Reading side-chain substitutions in a minibinder for a DUF4893 protein

The target is a DUF4893 domain-containing protein from Alphaproteobacteria, or possibly one domain of it.

Target sequence: MLKRALIFLGSAALLAAPASAQLREAALPDILQSYKDCFAATDSGSISASSLEELGWARATMRDGDGSTIEDGPIIYGHSERAPIIILSNLSSDGFCVVNARIESFDTYNEFKAAFGGKLPDANENGEILFGAQGRIVQIAPTGSREAPAMRLVVGTRTENK

Starting minibinder, 84 residues: MSDYKKEIQDKLKNGTPEEKEKYQRIKEQFEFVKLLSKGIFNGPGYYEEQDDYSVYAYHEEGEPPDTLFIRMKFKGKTYLIEIN

This is the structural model for those sequences.
């Protein structure tokens, strides 16, 4: 007597969608370039979206629940050649430019720190390093998790002497 | 940023009405960016919901695979974000 054991794997297909550009890990050169681009976006002591756009950053679409374009709020930027995402505040003063980067491991973050030649101050209790650069206040930090490592760079419009 | 956080807290508590309004806007932009960054860092499949905010990052079938969609609720408003 043949034993028929028919096991249907249910309709729950575990097909992973293709990874988006935001899941791409950023290489150190792209992180360094994105960091420099945030200085261009804050160079006048205020926020300059046009400076990022001239450097090839493209605005994400943001809409409300009715589908109407939202013009008030931070501007999200992607770049066809760079994996990091930039978020630019829409404040005319006391603004900030944020680089969000997924990284292969926290070794990438350590390599970014090493680019400053050992000159950075010690991290605070939250792992954040605050320092001055090019007249601006900067914060860098590791973010994400061990399973999804990332890093954040923040360049404020505020000057070191204010 | 920790120094700026302390300044925000001080101005929200002790500032003039104009300072309180200004620093409330600054605080809200930081909070918005922090929530959005969670969707960006974690990517498609990420979901977090609380009483006063939510974020859902996803890929839309039929769209280019490198496009990230984020649906976010923040301070009573819904944001639909498409990052290419």
């Amino acid at each position: 007597m043949l034993k028929r054991a028919l096991i249907f794997l249910g309709s729950a297909a575990l097909l992973a969608a293709p990874a988006s550009a935001q899941l791409r890990e950023a290489a150190l050169p792209d992180i360094l370039q994105s960091y420099k681009d945030c200085f261009a976006a804050t160079d006048s002591g205020s926020i300059s979206a046009s400076s990022l756009e001239e450097l090839g950053w493209a605005r994400a679409t943001m809409r409300d629940g009715d589908g109407s374009t939202i013009e008030d709020g931070p501007i999200i930027y992607g770049h066809s050649e760079r994996a990091p995402i930039i978020i630019l505040s829409n404040l005319s003063s006391d603004g900030f430019c944020v680089v969000n980067a997924r990284i292969e491991s926290f070794d990438t973050y350590n390599e970014f720190k090493a680019a400053f030649g050992g000159k950075l101050p010690d991290a605070n209790e939250n792992g954040e390093i605050l320092f001055g650069a090019q007249g601006r206040i900067v914060q860098i930090a590791p973010t994400g998790s061990r399973e999804a490592p990332a890093m954040r760079l923040v360049v404020g419009t505020r000057t070191e002497n204010k | 940023m920790s120094d700026y956080k302390k300044e925000i807290q001080d101005k929200l508590k002790n500032g003039t009405p104009e300072e309180k309004e200004k620093y409330q806007r600054i605080k809200e932009q930081f909070e918005f960016v922090k929530l959005l960054s969670k969707g960006i860092f974690n990517g498609p499949g990420y979901y977090e919901e609380q009483d006063d905010y939510s974020v859902y990052a996803y890929h839309e079938e039929g769209e280019p695979p490198d496009t990230l969609f984020i649906r976010m609720k923040f301070k009573g408003k819904t944001y639909l974000i498409e990052i290419n």

The site is a surface of strands and flanking loops, where target residues such as Met62, Ile76, Ile87 and Phe96 offer nonpolar contact. The binder lays its second helix across this surface and pairs its fourth strand with the backbone of target Thr61 and Arg63. All structures here, and all effects on binding, are computed rather than measured. Each candidate is made from the current lead, initially the starting design, and compared with it.

Q: What happens with p.Phe32His, in the binder's second helix?

A: The candidate ranks far lower and is set aside. Phe32 rests against target Met62 and Pro74, whereas histidine finds no lasting partner. The binder also moves, losing its salt bridges to target Asp94 and Arg158. A smaller, more polar ring probably suits this greasy patch poorly.

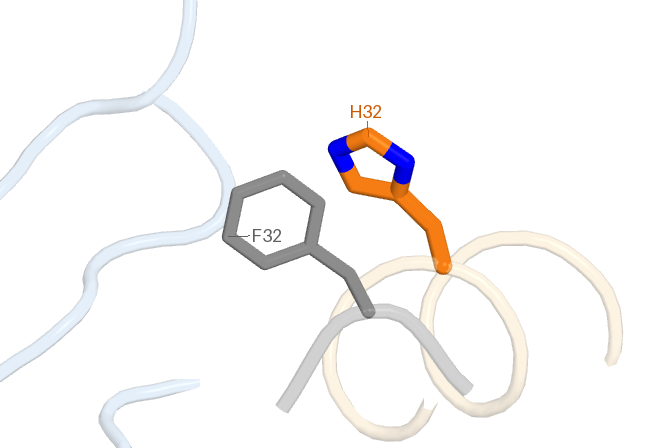
The site of p.Phe32His, with the old binder overlaid on the new pose, the old side chain gray and the new one orange; target residues, blue in close-ups, are too distant to appear here. These views use one predicted model apiece and draw its polar contacts as dashes; a bond that most other predictions lack is treated as absent in the text.

Q: How does p.Lys77Arg, in the fourth strand, compare?

A: It is expected to be a stronger binder and becomes the current lead. Lys77 has no consistent contact with the target, but arginine lies against target Ile70 and forms a salt bridge with Asp72. The charge is unchanged, so the gain plausibly comes from arginine's longer reach and broad, flat tip.

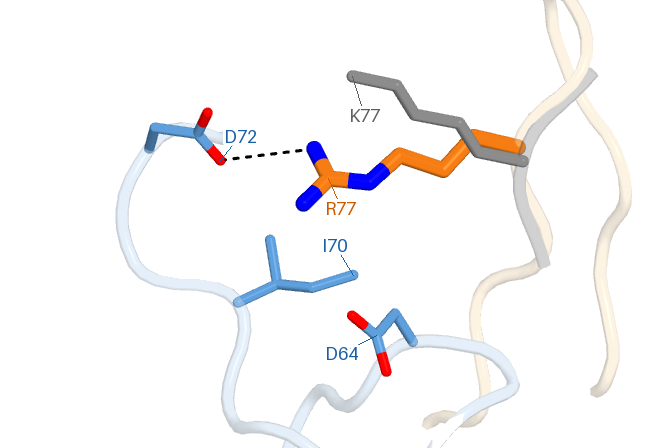
The p.Lys77Arg substitution beside target Asp64, Ile70 and Asp72.

Q: What does p.Gly43Ile do in the loop after the second helix?

A: It is predicted to destabilize the complex, so glycine stays. Gly43 only grazes target Leu23, while isoleucine leans on target Arg102. That added contact does not account for the result. One possibility is that the loop needs a backbone shape that is easy for glycine and awkward for a branched residue.

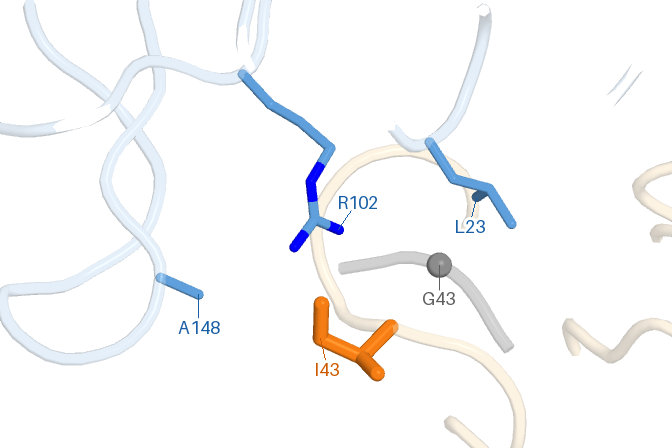
The p.Gly43Ile substitution with target Leu23, Arg102 and Ala148.

Q: Does p.Leu68Met, in the third strand, make a difference?

A: By the model, this candidate is less likely to bind, and it is dropped. Leu68 has no regular target partner, and methionine just brushes target Ala21. Other binder residues pick up contacts with target Ala21 and Gln22, while binder Val33 and Ile83 lose theirs with target Pro74 and Ala60, respectively. This exchange offers no clear cause.

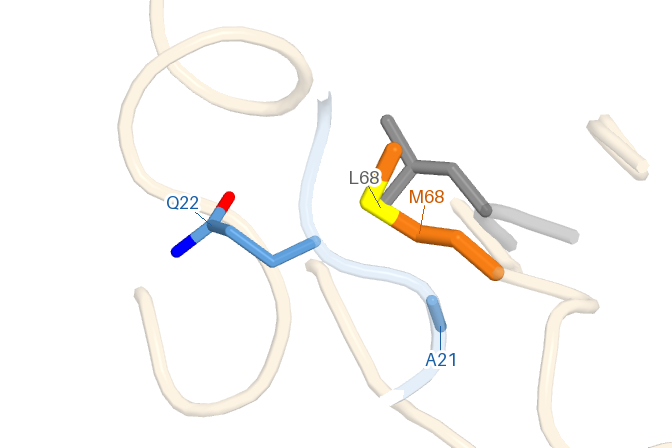
The p.Leu68Met substitution near target Ala21 and Gln22.

Q: What follows from combining p.Phe32Arg and p.Ile40His in the second helix with p.Leu80Ile in the fourth strand?

A: A far weaker binder is expected, and none of the three is kept. Arg32 gives up target Pro74, His40 gives up target Ile85 and Ile87, and the binder settles differently. Ile80 keeps the backbone hydrogen bond to target Arg63 but loses leucine's packing against Arg63 and Asp64. Removing Phe32 is a reasonable suspect, given the earlier histidine result, though the effects cannot be separated here.

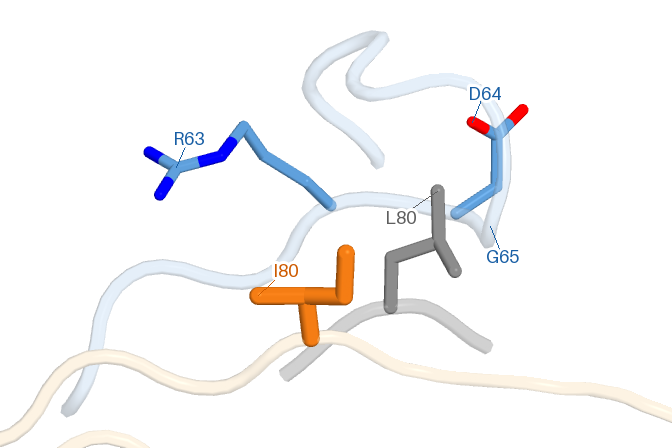
The p.Leu80Ile substitution beside target Arg63, Asp64 and Gly65.

Q: Where does p.Tyr79Val, in the fourth strand, rank?

A: Far lower, so tyrosine remains. Both side chains touch target Met62 and Ile70, so the identity of the partners does not explain the drop. Valine is much smaller, and it probably covers these nonpolar neighbours less fully than an aromatic ring does.

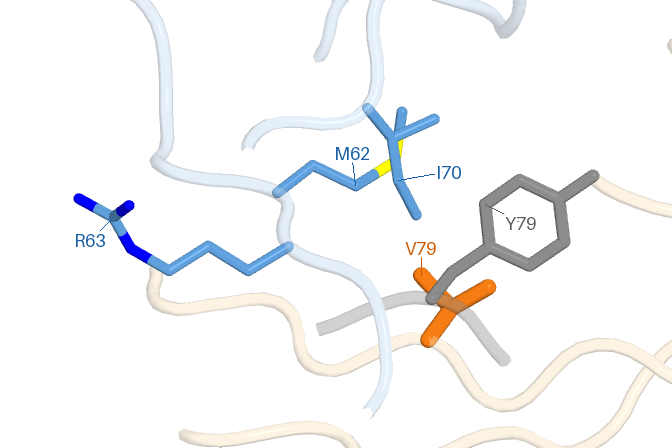
The p.Tyr79Val substitution with target Met62, Arg63 and Ile70.

Q: What about p.Val33Ile in the second helix, together with p.Leu68His and p.Leu80Trp in the third and fourth strands?

A: The combination is predicted to destabilize the complex and is not carried forward. Ile33 keeps target Ile87 but trades Pro74 and Phe96 for Val98. His68 reaches target Gln22 and Leu23. Trp80 holds the backbone bond to target Arg63 yet, for all its bulk, loses leucine's packing there and on Asp64. Any of the three could contribute.

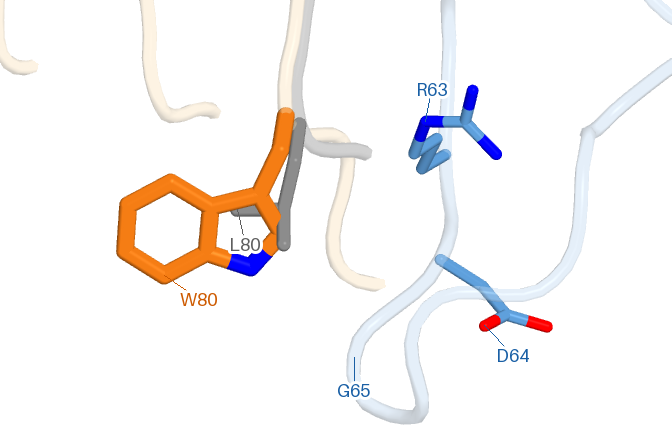
The p.Leu80Trp substitution alongside target Arg63, Asp64 and Gly65.

Q: How does p.Leu68His fare alone?

A: It ranks lower than the current lead, which keeps Leu68. Neither residue holds on to the target here, so direct contacts leave the result unexplained. Since methionine also ranks lower, leucine's shape may help organize this part of the binder itself.

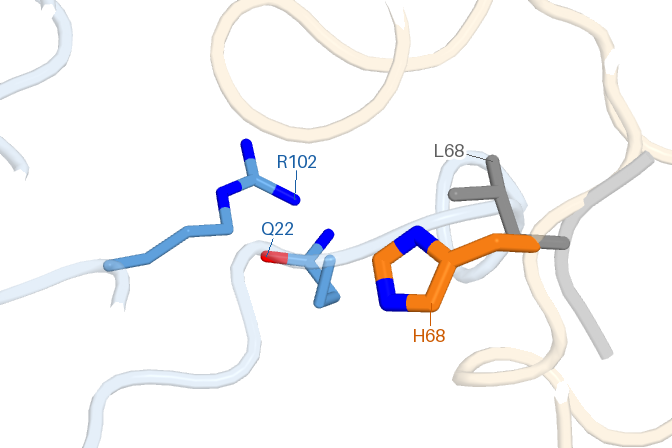
The p.Leu68His substitution with target Gln22 and Arg102.

Q: What is the joint effect of p.Tyr4Phe in the first helix, p.Gln29Leu in the second and p.Arg77Lys in the fourth strand?

A: The model makes this candidate less likely to bind, and the current lead stands. Phe4 loses tyrosine's faint contact with target Asp94 and Arg158. Leu29 still meets target Pro74, Leu91 and Phe96 but cannot make glutamine's hydrogen bond to the Asn90 backbone. Lys77 lets go of target Ile70 and Asp72, and the binder changes position. Undoing the arginine probably costs something, while the roles of the other two remain open.

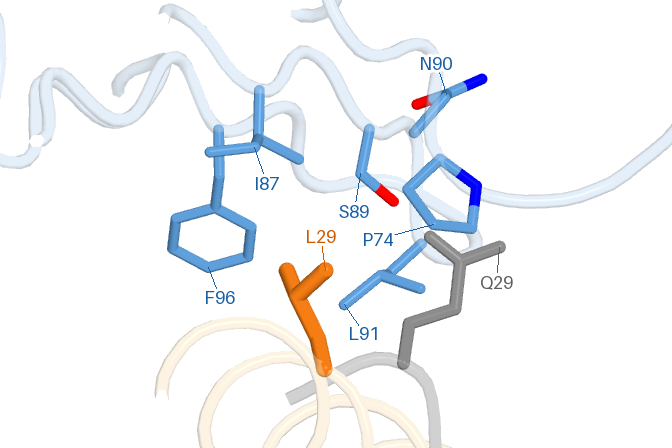
The p.Gln29Leu substitution among target Pro74, Ile87, Ser89, Asn90, Leu91 and Phe96.

Q: How does the fourth strand respond to p.Tyr79Gln?

A: The candidate is expected to be a much weaker binder and is discarded. Glutamine maintains contact with target Ile70 but loses Met62. Both a short nonpolar residue and a longer polar one fall well short of tyrosine, which suggests that its broad ring is what this patch favors.

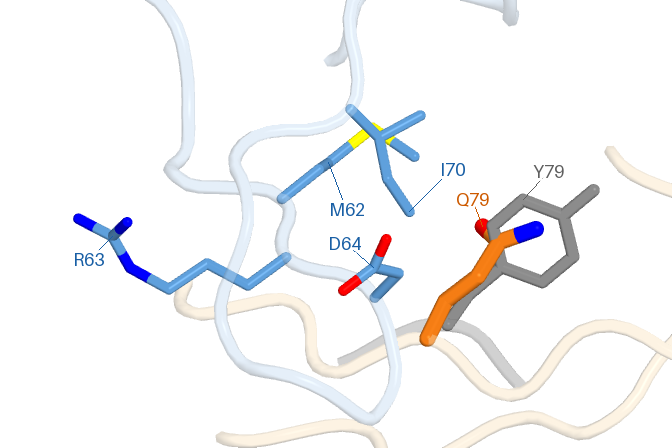
The p.Tyr79Gln substitution near target Met62, Arg63, Asp64 and Ile70.

Q: What comes of p.Phe41Asn, at the end of the second helix?

A: It is predicted to stabilize the complex, and the current lead now carries Asn41 along with Arg77. Phe41 sits against target Asn100, Thr143 and Ala150. Asparagine gives up Thr143 and forms a hydrogen bond with Asn100, while retaining Ala150 and the backbone bond to target Arg102. A small amide seems to match this partly polar spot better than a large hydrophobic ring.

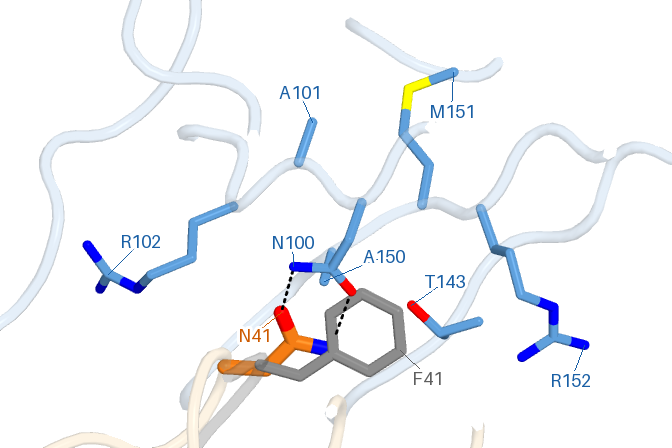
The p.Phe41Asn substitution with target residues including Asn100, Arg102, Thr143 and Ala150.

Q: What does p.Leu80Ile do by itself?

A: The ranking is about the same, and leucine is retained. Either residue makes the backbone hydrogen bond with target Arg63, an interaction that needs no particular side chain. This suggests that the earlier triple containing Ile80 suffered mainly from its helix substitutions, although it was built on a different lead.

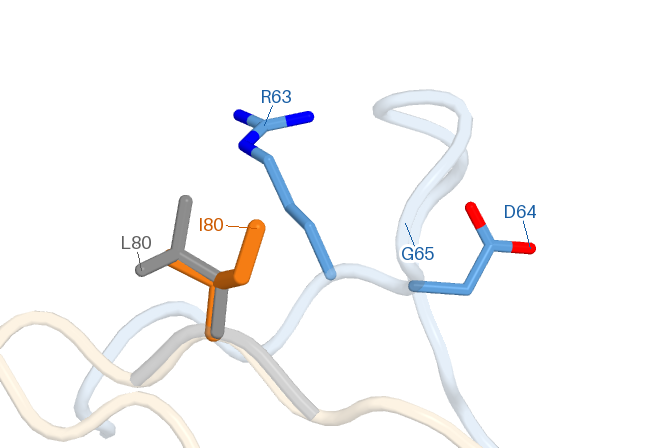
The lone p.Leu80Ile substitution beside target Arg63, Asp64 and Gly65.

Q: How do p.Ile8Phe in the first helix, p.Ile40Asn in the second and p.Glu82Lys in the fourth strand fare together?

A: The candidate ranks higher, and all three pass into the current lead. Locally, little changes: position 8 still lacks a regular target partner, Asn40 touches target Ile85 as isoleucine does, and Lys82 preserves the backbone bond with target Thr61. Elsewhere, binder Tyr4, Ile26 and Phe30 gain contacts with target Ile137, Phe96 and Arg152, respectively. The helices may sit more snugly, but no single substitution can take the credit.

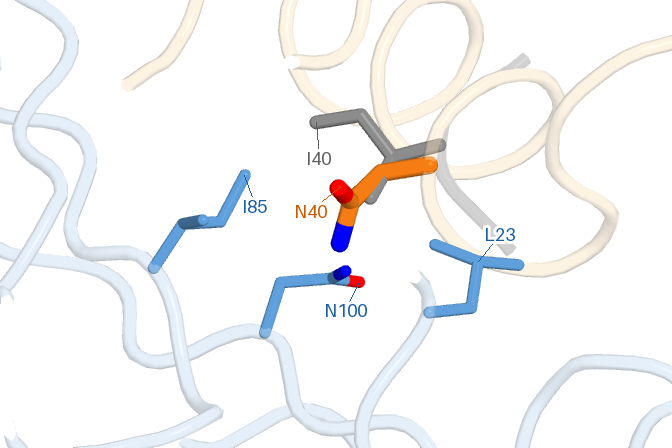
The p.Ile40Asn substitution with target Leu23, Ile85 and Asn100.

Q: Does p.Ile81Val, in the fourth strand, alter the prediction?

A: Predicted binding is essentially unchanged, and Ile81 stays. Valine is one carbon smaller but still reaches target Met62 and Ile76. Both residues are branched, nonpolar and comfortable in strands, which may be why either serves.

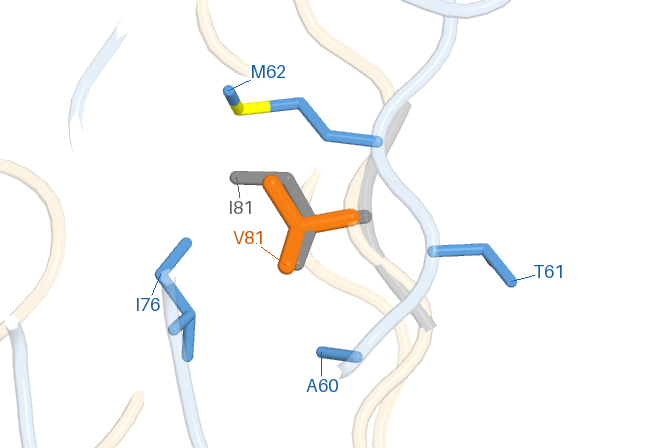
The p.Ile81Val substitution near target Ala60, Thr61, Met62 and Ile76.

Q: What is the result of p.Asp66Phe, in the loop before the third strand?

A: The candidate is about as likely to bind, by the model, so Asp66 is kept. Aspartate has no persistent target contact, while phenylalanine rests against target Gln22 and Arg24. Those polar neighbours may offer a hydrophobic ring little net benefit.

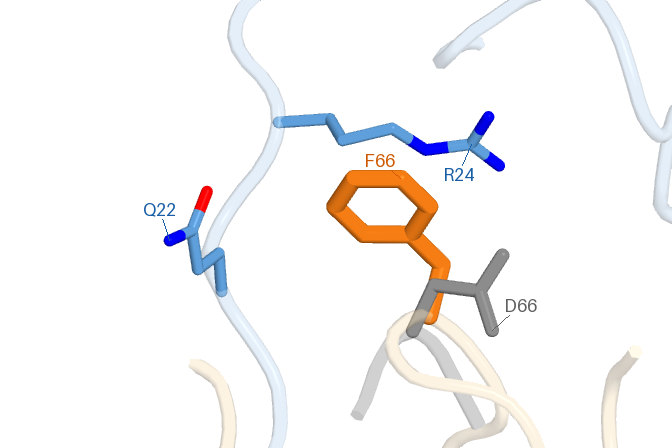
The p.Asp66Phe substitution beside target Gln22 and Arg24.

Q: What happens when p.Leu80Glu puts a negative charge on the fourth strand?

A: It ranks roughly level with the current lead and is not adopted. Glutamate loses leucine's packing against target Arg63 and Asp64 and gains no salt bridge, but the backbone bond to Arg63 survives. As with isoleucine, strand pairing appears to matter more here than the side chain.

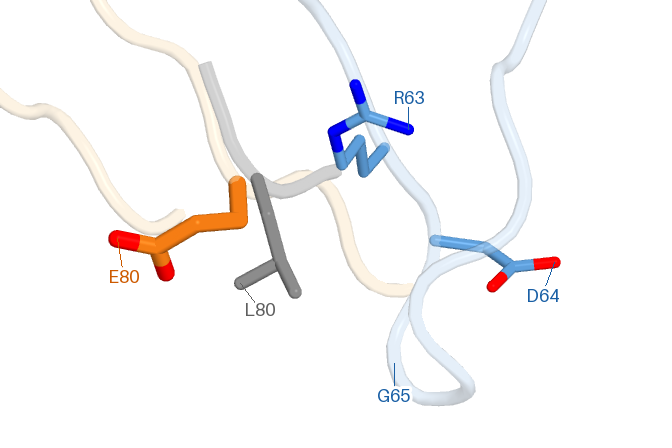
The p.Leu80Glu substitution with target Arg63, Asp64 and Gly65.

The best design overall carries p.Ile8Phe, p.Ile40Asn, p.Phe41Asn, p.Lys77Arg and p.Glu82Lys. It ranks far higher than the start, and its interface is predicted with confidence.

Its sequence: MSDYKKEFQDKLKNGTPEEKEKYQRIKEQFEFVKLLSKGNNNGPGYYEEQDDYSVYAYHEEGEPPDTLFIRMKFKGRTYLIKIN

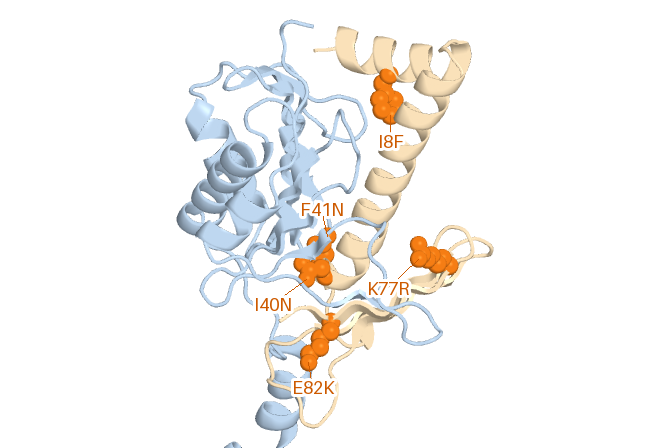
The whole final complex, with the target pale blue, the binder pale orange and the side chains that differ from the start shown as orange spheres.

Against this target, the predictions favor a helix and a paired strand that together cover the nonpolar surface. The clearest preferences are for aromatic rings around target Met62: binder Phe32, which also meets target Pro74, and binder Tyr79, which also meets target Ile70. Binder Val33, Leu36, Ile81 and Ile83 extend the hydrophobic contact, with valine an acceptable alternative at 81. Where the target offers polar partners, the predictions favor arginine at binder position 77 for target Asp72 and asparagine at 41 for target Asn100.

Binder positions 80 and 82 pair through the backbone, and 80 tolerates leucine, isoleucine or glutamate. Phe8, Asn40 and Lys82 are supported only as a set. The predictions argue against putting smaller or more polar residues in place of the binder's rings at 32 and 79, putting a bulky branched residue at Gly43, or exchanging Leu68 for methionine or histidine, even where such a substitution adds a contact.